# Side-chain replacements in a minibinder against a bacterial ATP-binding protein

The target was a bacterial ATP-binding protein, or possibly one domain of it.

Target sequence: MHPGGWASGGLSGSPAPERPEVPRAAFAGGRGGMEAVIFTGIQGAGKSSFYRERFFTTHVRLSLDMLKTRHREKVLLRACLEAKQPFVVDNTNPTVAERSRYISAAKQFGFRVVGLYFQSKVADALLRNDQRPAEQRVPLVGVLGTYKRLQVPHPEEGFDALFFVRLGPDGFTAEEWRREVR

Starting binder sequence: MKKKRIVVVTVFKILNADPNDDTYPSMLFEYKNGDYSIQIIRVGDLFIGLLRIAPDAKESPEDIKKKYREALEEQIKKYGLEVELEKEVEEEKN

Computed backbone of the complex, before any changes:
């Protein structure tokens, strides 16, 4: 059994990946198991695919696209916090204010807070969004509106760890945040 | 059937954009018929074209792409934009 909660998809059996696997401690939830992972990125940046690849068996997914209402999100978020259940907030979360809501709640309950900023290249994201099933596709102005509002996450928002995630031809890579990320 | 939809996204940087422009994305041009659609949008310092070609378009994709390029050029001129191509991507989808 792999150590608690980290995805096995990072096994070294993959051909020549662009980057090494993300360190296991970053996503495993440790012995405490109380981990809140907050995604940031425009539609089409690869967030839900990354969730499925790395968090599907270890973290509950909180997604407004799936839940449909903020009320349901609020109830389920509270339940995860009270139950000490690891979770991912799989929303665009473009602004500091939007992320602050999740960060504050998670810290109040003693969760470790991890941020993942998905590289938001407009051309690639628009293509991937257009390829989605119609019910999941976001109108062009919506994607670009999210892009315009995007405030790159910063550790001082309260993240215990913050990573930059890219989707390349060899799959996802994740690197620890650096100040020059834009 | 092997008919494929073609999508082209073209992104230009606007070199003479006001760096403090906070305006919401503006649809500068939109055209649609049974064969294809073109959307051209400005957001901040980006000028973006989106071309969709229907899988069973009667007009050739090459002719449609020419009209797309002409529409991009027309809007660039109309709005007095100085642009630099950043990226163009094309995908085919069943």

Every structure, and the effect of every sequence change, was predicted by computer rather than measured.

## Round 1: V9→W and L46→V

The starting binder, serving as the first template, received V9→W and L46→V and was predicted to bind far worse. Binder V9 had rested against target A123, L126 and L127, and binder L46 against target Y147. The variant could not be placed reliably, so its contacts were unknown. Tryptophan may have crowded the first patch, or valine may have fallen short of the second. Neither replacement was kept.

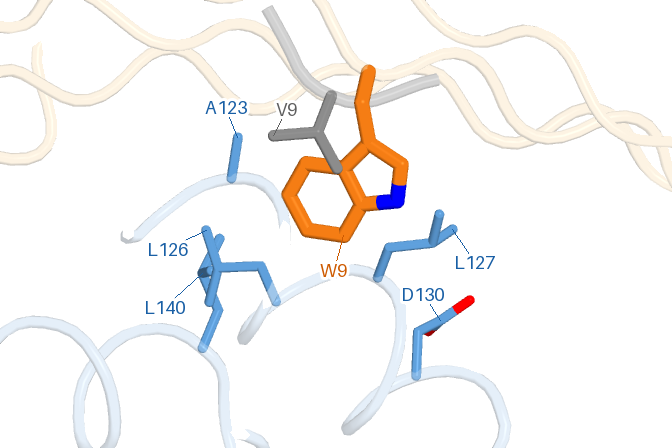
V9→W beside target A123, L126, L127, D130 and L140, with the old side chain in gray, the new one in orange and target residues in blue. The close-ups each come from a single predicted structure, whose polar contacts are dashed; some don't hold up in repeat predictions, and the text doesn't count them.

## Round 2: V7→H and G44→E

Predicted binding worsened with V7→H and G44→E, and the template stood. On the binder's first strand, V7 had touched target L127 and D130, while G44, in a binder loop, only grazed target K148. No trustworthy arrangement of the complex emerged. A polar ring may have suited L127 poorly, or the loop may have needed glycine's flexibility.

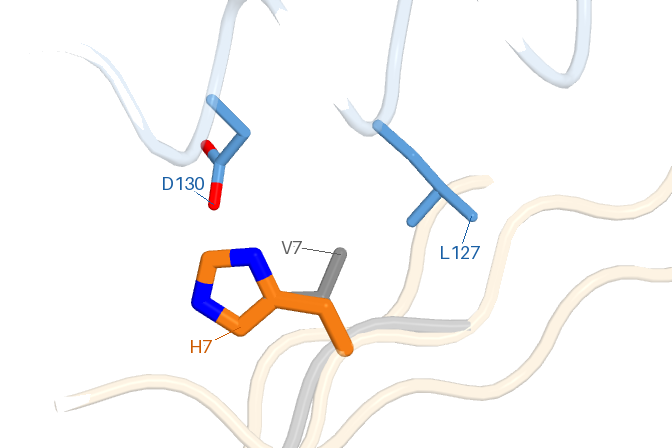
V7→H near target L127 and D130, with the variant overlaid on the template's pose.

## Round 3: R52→W

The single replacement R52→W gave a design predicted to bind far worse, and it was discarded. On the binder's fourth strand, R52 had formed a salt bridge with target D130. With tryptophan there, the binder's position became uncertain. Losing the positive partner for D130 was a plausible cause, though the bulky ring could also have interfered.

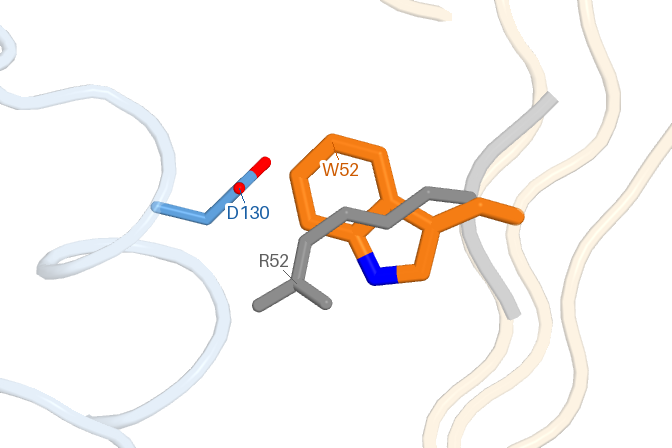
R52→W with target D130.

## Round 4: V89→W and E91→L

Together, V89→W and E91→L made predicted binding far worse and were dropped. Both sat on the binder's fifth strand, where V89 had met target A123 and L127, and E91 had touched target L127 and hydrogen-bonded to Q131. The variant had no dependable pose to inspect, but adding hydrophobic bulk here was evidently not sufficient to help.

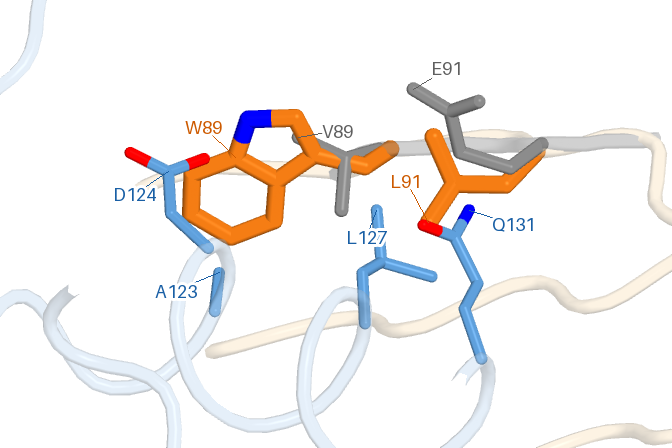
V89→W and E91→L near target A123, D124, L127 and Q131, with the variant overlaid on the template's pose.

## Round 5: V89→L and K93→F

With V89→L and K93→F, the binder was predicted to bind far better and became the template. Binder L89 retained target A123 and L127 and also reached D124. Binder K93 had touched only target Q131, whereas F93 lay across L127, D130 and Q131. Broader coverage of this target helix probably outweighed the loss of binder E91's hydrogen bond to Q131, although the round did not separate the two replacements.

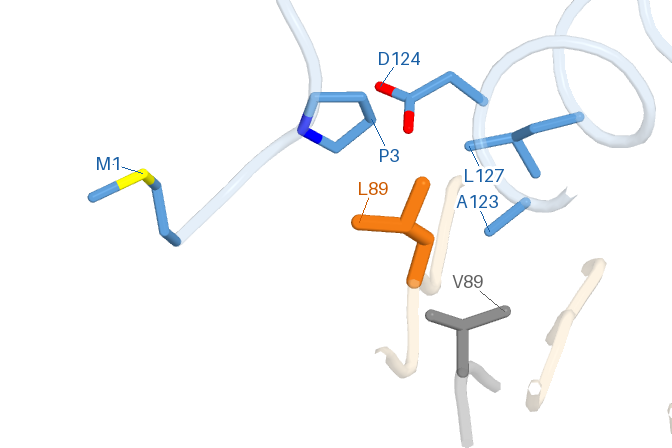
V89→L with target A123, D124 and L127, along with target M1 and P3.

## Round 6: R5→W

R5→W left the design predicted to bind far worse, so arginine stayed. Binder R5 had held target D130 through both a salt bridge and a hydrogen bond to its backbone, despite lying near the positive target R137. Tryptophan made no lasting contact, and binder F93 slipped away from target L127 and D130. A backbone hydrogen bond from binder D21 to target K148 appeared but did not compensate. The arginine seemed to steady neighbouring packing as well as supply charge.

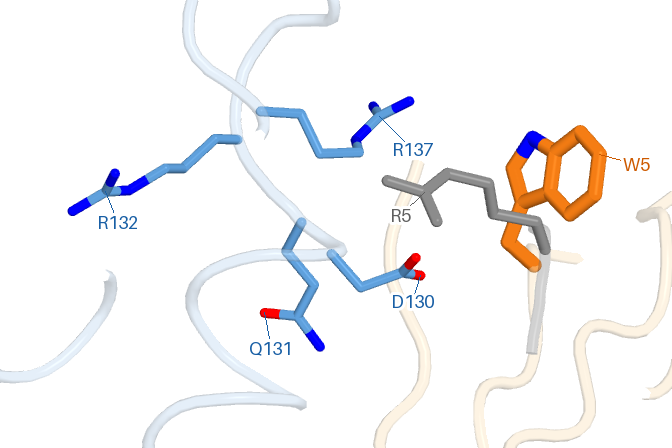
R5→W among target D130, Q131, R132 and R137.

## Round 7: Y24→D and I48→V

The pair Y24→D and I48→V improved predicted binding, and both entered the template. In a binder loop, Y24 had merely brushed target K148, but D24 formed a salt bridge with it. On the binder's fourth strand, V48 met target L144 as isoleucine had. The new charge pair offered the more obvious explanation, but neither replacement was tested alone.

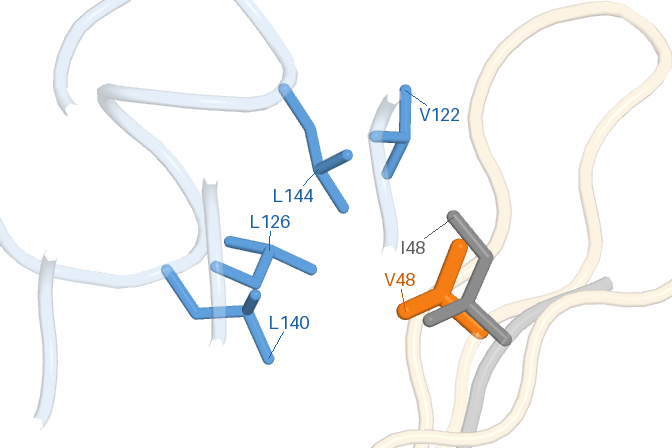
I48→V with target V122, L126, L140 and L144.

## Round 8: F93→P

After F93→P, the binder was expected to bind worse, and the template was retained. Proline kept none of phenylalanine's steady contacts with target L127, D130 and Q131, and binder R5 lost its hydrogen bond to the D130 backbone. Proline has little reach and restricts the backbone, either of which could have mattered. Together with round 6, this suggested that binder R5 and F93 supported each other.

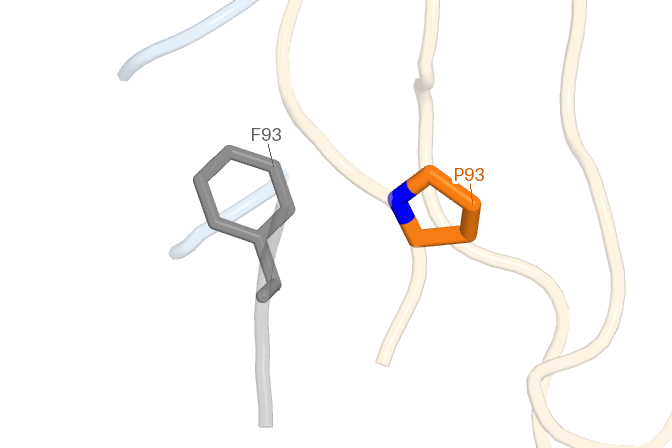
F93→P, with the old binder overlaid on the new pose and no target residue near enough to draw.

## Round 9: L46→A and F93→I

Combining L46→A with F93→I worsened predicted binding, and neither was carried forward. Binder L46 had been touching target V122 and Y147, while alanine held neither. Binder I93 reached target Q131 but not L127 or D130. Both side chains remained hydrophobic, so the loss probably reflected size and shape at one or both sites.

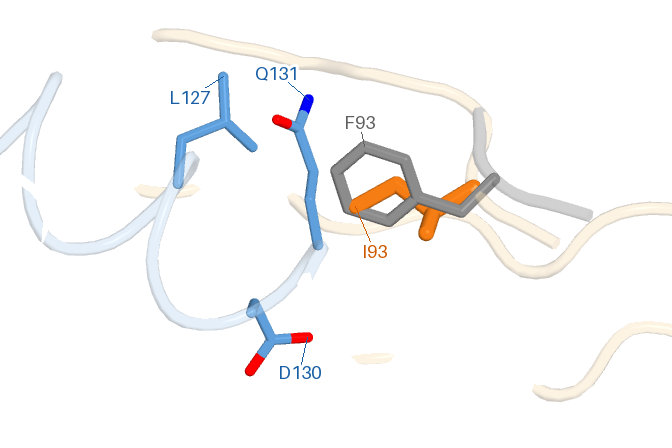
F93→I near target L127, D130 and Q131, with the old binder overlaid on the new pose.

## Round 10: V43→L

V43→L produced a design predicted to bind better, which became the template. On the binder's third strand, leucine touched the same target residues as valine, L144 and K148. Meanwhile, binder Q39 lost contact with target L140, and binder V48 with target L144. The longer side chain may have fitted more snugly, but the contacts alone did not explain the gain.

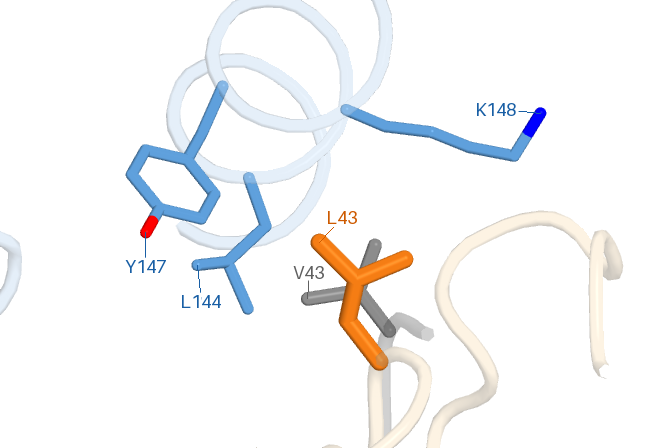
V43→L beside target L144, Y147 and K148.

## Round 11: R5→L

Predicted binding was far worse with R5→L, which was set aside. Binder L5 found no stable partner, and the salt bridge and backbone hydrogen bond to target D130 were gone. An aromatic and an aliphatic side chain had now fared alike here, pointing to a need for arginine's charged, hydrogen-bonding tip.

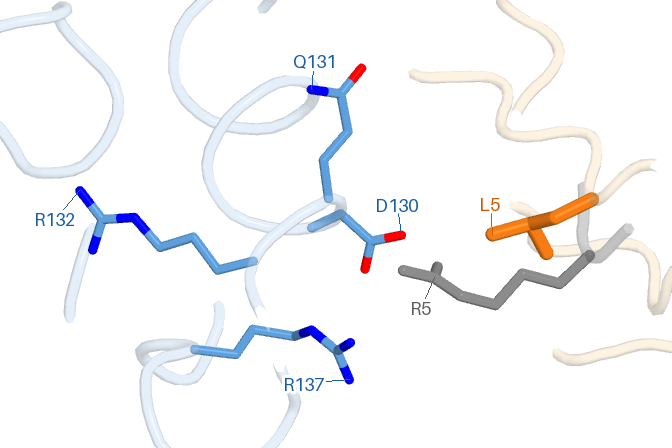
R5→L among target D130, Q131, R132 and R137.

## Round 12: K87→Y and L89→N

A variant carrying K87→Y and L89→N was predicted to bind far worse and was not kept. Binder Y87 still touched target A123 but exchanged lysine's salt bridge with target D124 for a hydrogen bond. Binder N89 retained only target L127, losing A123 and D124, and binder F93 also lost L127.

Elsewhere, binder T23 gained a backbone hydrogen bond to target K148, and binder R52 no longer lay close to the like-charged target R137. Thinner packing and the missing charge pair apparently counted for more.

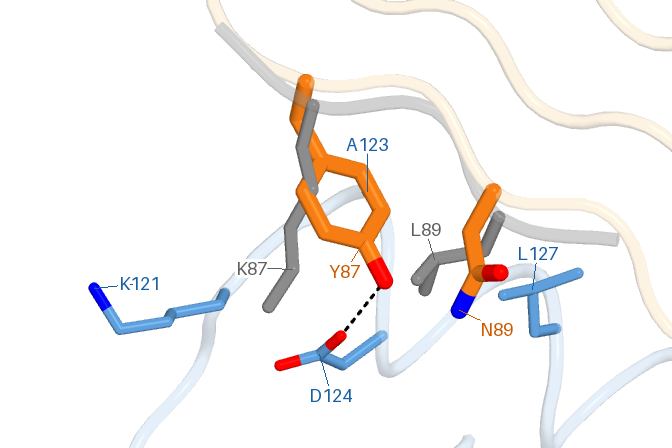
K87→Y and L89→N with target K121, A123, D124 and L127.

## Round 13: I41→A and E91→G

I41→A and E91→G led to better predicted binding, and the template took both. Binder I41 had touched target L140, V141 and L144, whereas alanine touched only L140. Binder G91 scarcely reached target L127, against which glutamate had rested. However, binder P25 gained target V141, and binder V48 regained target L144. Trimming side chains may have let their neighbours settle closer, though the share due to each replacement was unknown.

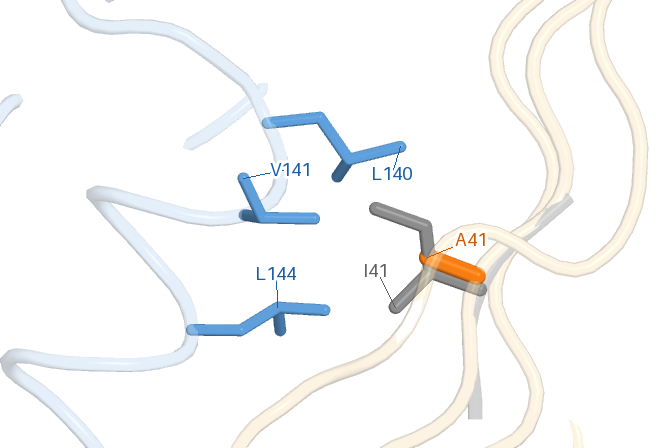
I41→A beside target L140, V141 and L144.

## Round 14: D22→Q

D22→Q left predicted binding essentially unchanged, and the template kept aspartate. This binder loop residue lost its salt bridge to target K148 but preserved its backbone hydrogen bond to that residue. The charge may have been dispensable because binder D24 already paired with the same lysine.

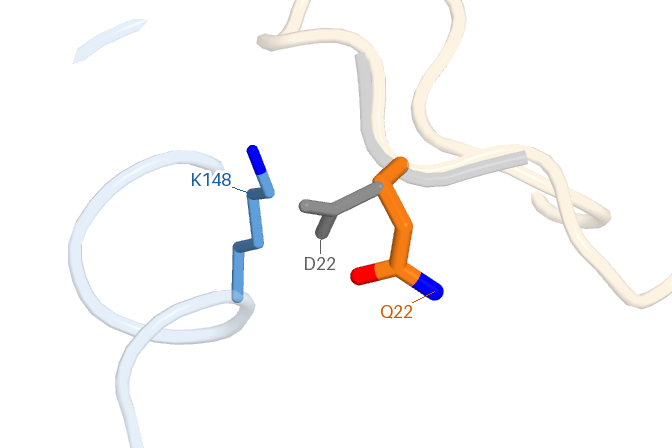
D22→Q with target K148.

## Round 15: P25→W and A41→W

With P25→W and A41→W, the design was modelled as binding far worse, so the template stood. Binder W41 reached target L140, V141 and L144, much as isoleucine once had, while W25 kept target V141 and G145 but lost L144. Binder V48 also lost L144, and binder D22 lost both links to target K148. The large rings may have propped this side of the interface apart, making their own contacts at their neighbours' expense.

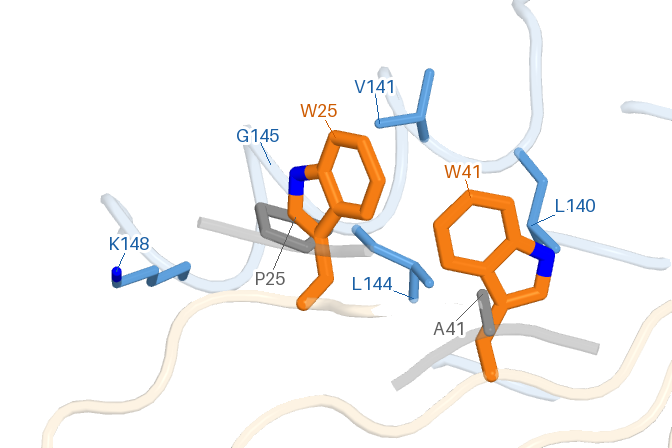
P25→W and A41→W near target L140, V141, L144, G145 and K148.

## Round 16: V9→D and L89→Y

The replacements V9→D and L89→Y were predicted to make binding far worse and were rejected. Binder D9 gave up valine's packing against target A123, L126 and L127, hydrogen-bonded to the L127 backbone and brought a negative charge near target D130. Binder Y89 kept leucine's partners and added a hydrogen bond to target D124. Placing a charge on a hydrophobic patch beside another acid probably cost more than the hydrogen bonds returned, although tyrosine's bulk could also have contributed.

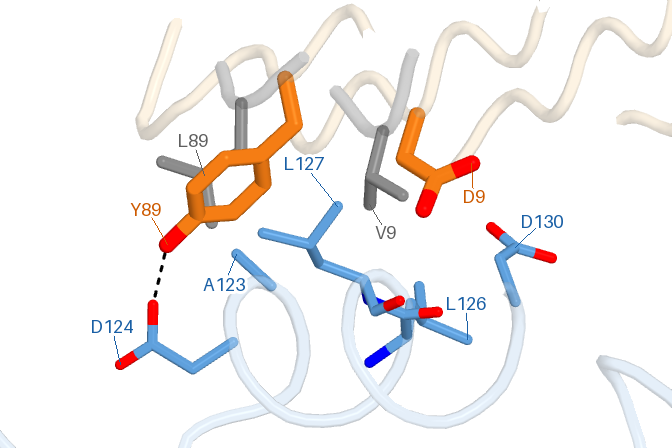
V9→D and L89→Y with target A123, D124, L126, L127 and D130.

## Round 17: V11→F and L50→F

V11→F with L50→F gave worse predicted binding, and neither was adopted. Binder F11 extended from target A123 to V122 and L126. Binder F50 touched target D130 in place of L140, and binder K87 lost its packing against target A123. Trading a hydrophobic partner for a charged one, or crowding around A123, could have accounted for the decline.

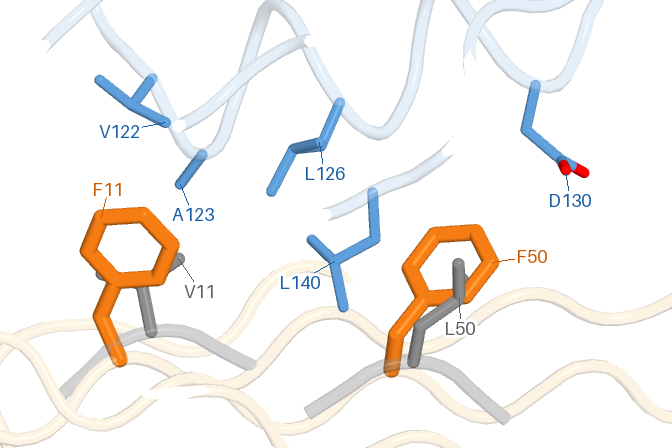
V11→F and L50→F with target V122, A123, L126, D130 and L140.

## What the predictions favored

The best design was the template from round 13, predicted to bind far better than the start and with a confidently modelled interface. It carried Y24→D, I41→A, V43→L, I48→V, V89→L, E91→G and K93→F.

Final binder sequence: MKKKRIVVVTVFKILNADPNDDTDPSMLFEYKNGDYSIQIARLGDLFVGLLRIAPDAKESPEDIKKKYREALEEQIKKYGLEVELEKELEGEFN

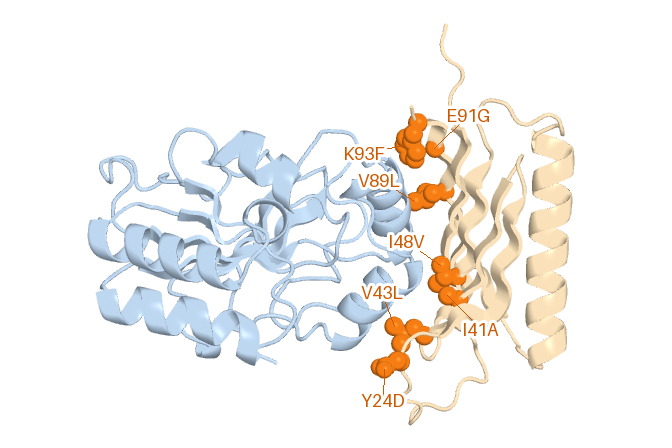
The whole final complex, with the target in pale blue, the binder in pale orange and side chains that differ from the start as orange spheres.

The predictions favored arginines at binder positions 5 and 52, both paired with target D130. Around target A123, L126 and L127, they favored compact valines at binder positions 7, 9 and 11, leucine at 89 and phenylalanine at 93, with binder K87 meeting target D124. Apart from the arginines and F93, these preferences rested on paired replacements and were less certain.

Along the target helix from L140 to K148, the preferred binder offered leucines at 43, 46 and 50, smaller residues at P25, A41 and V48, and an acidic loop residue such as D24 for target K148. With D24 present, the charge on binder D22 appeared optional.

The predictions disfavored removing either arginine, putting polar or charged groups on the hydrophobic patch, and shrinking side chains that needed their reach. Every variant that introduced tryptophan was predicted to bind far worse. Added bulk appeared useful only where it fitted, and around binder positions 41 and 91 the favored design had less of it.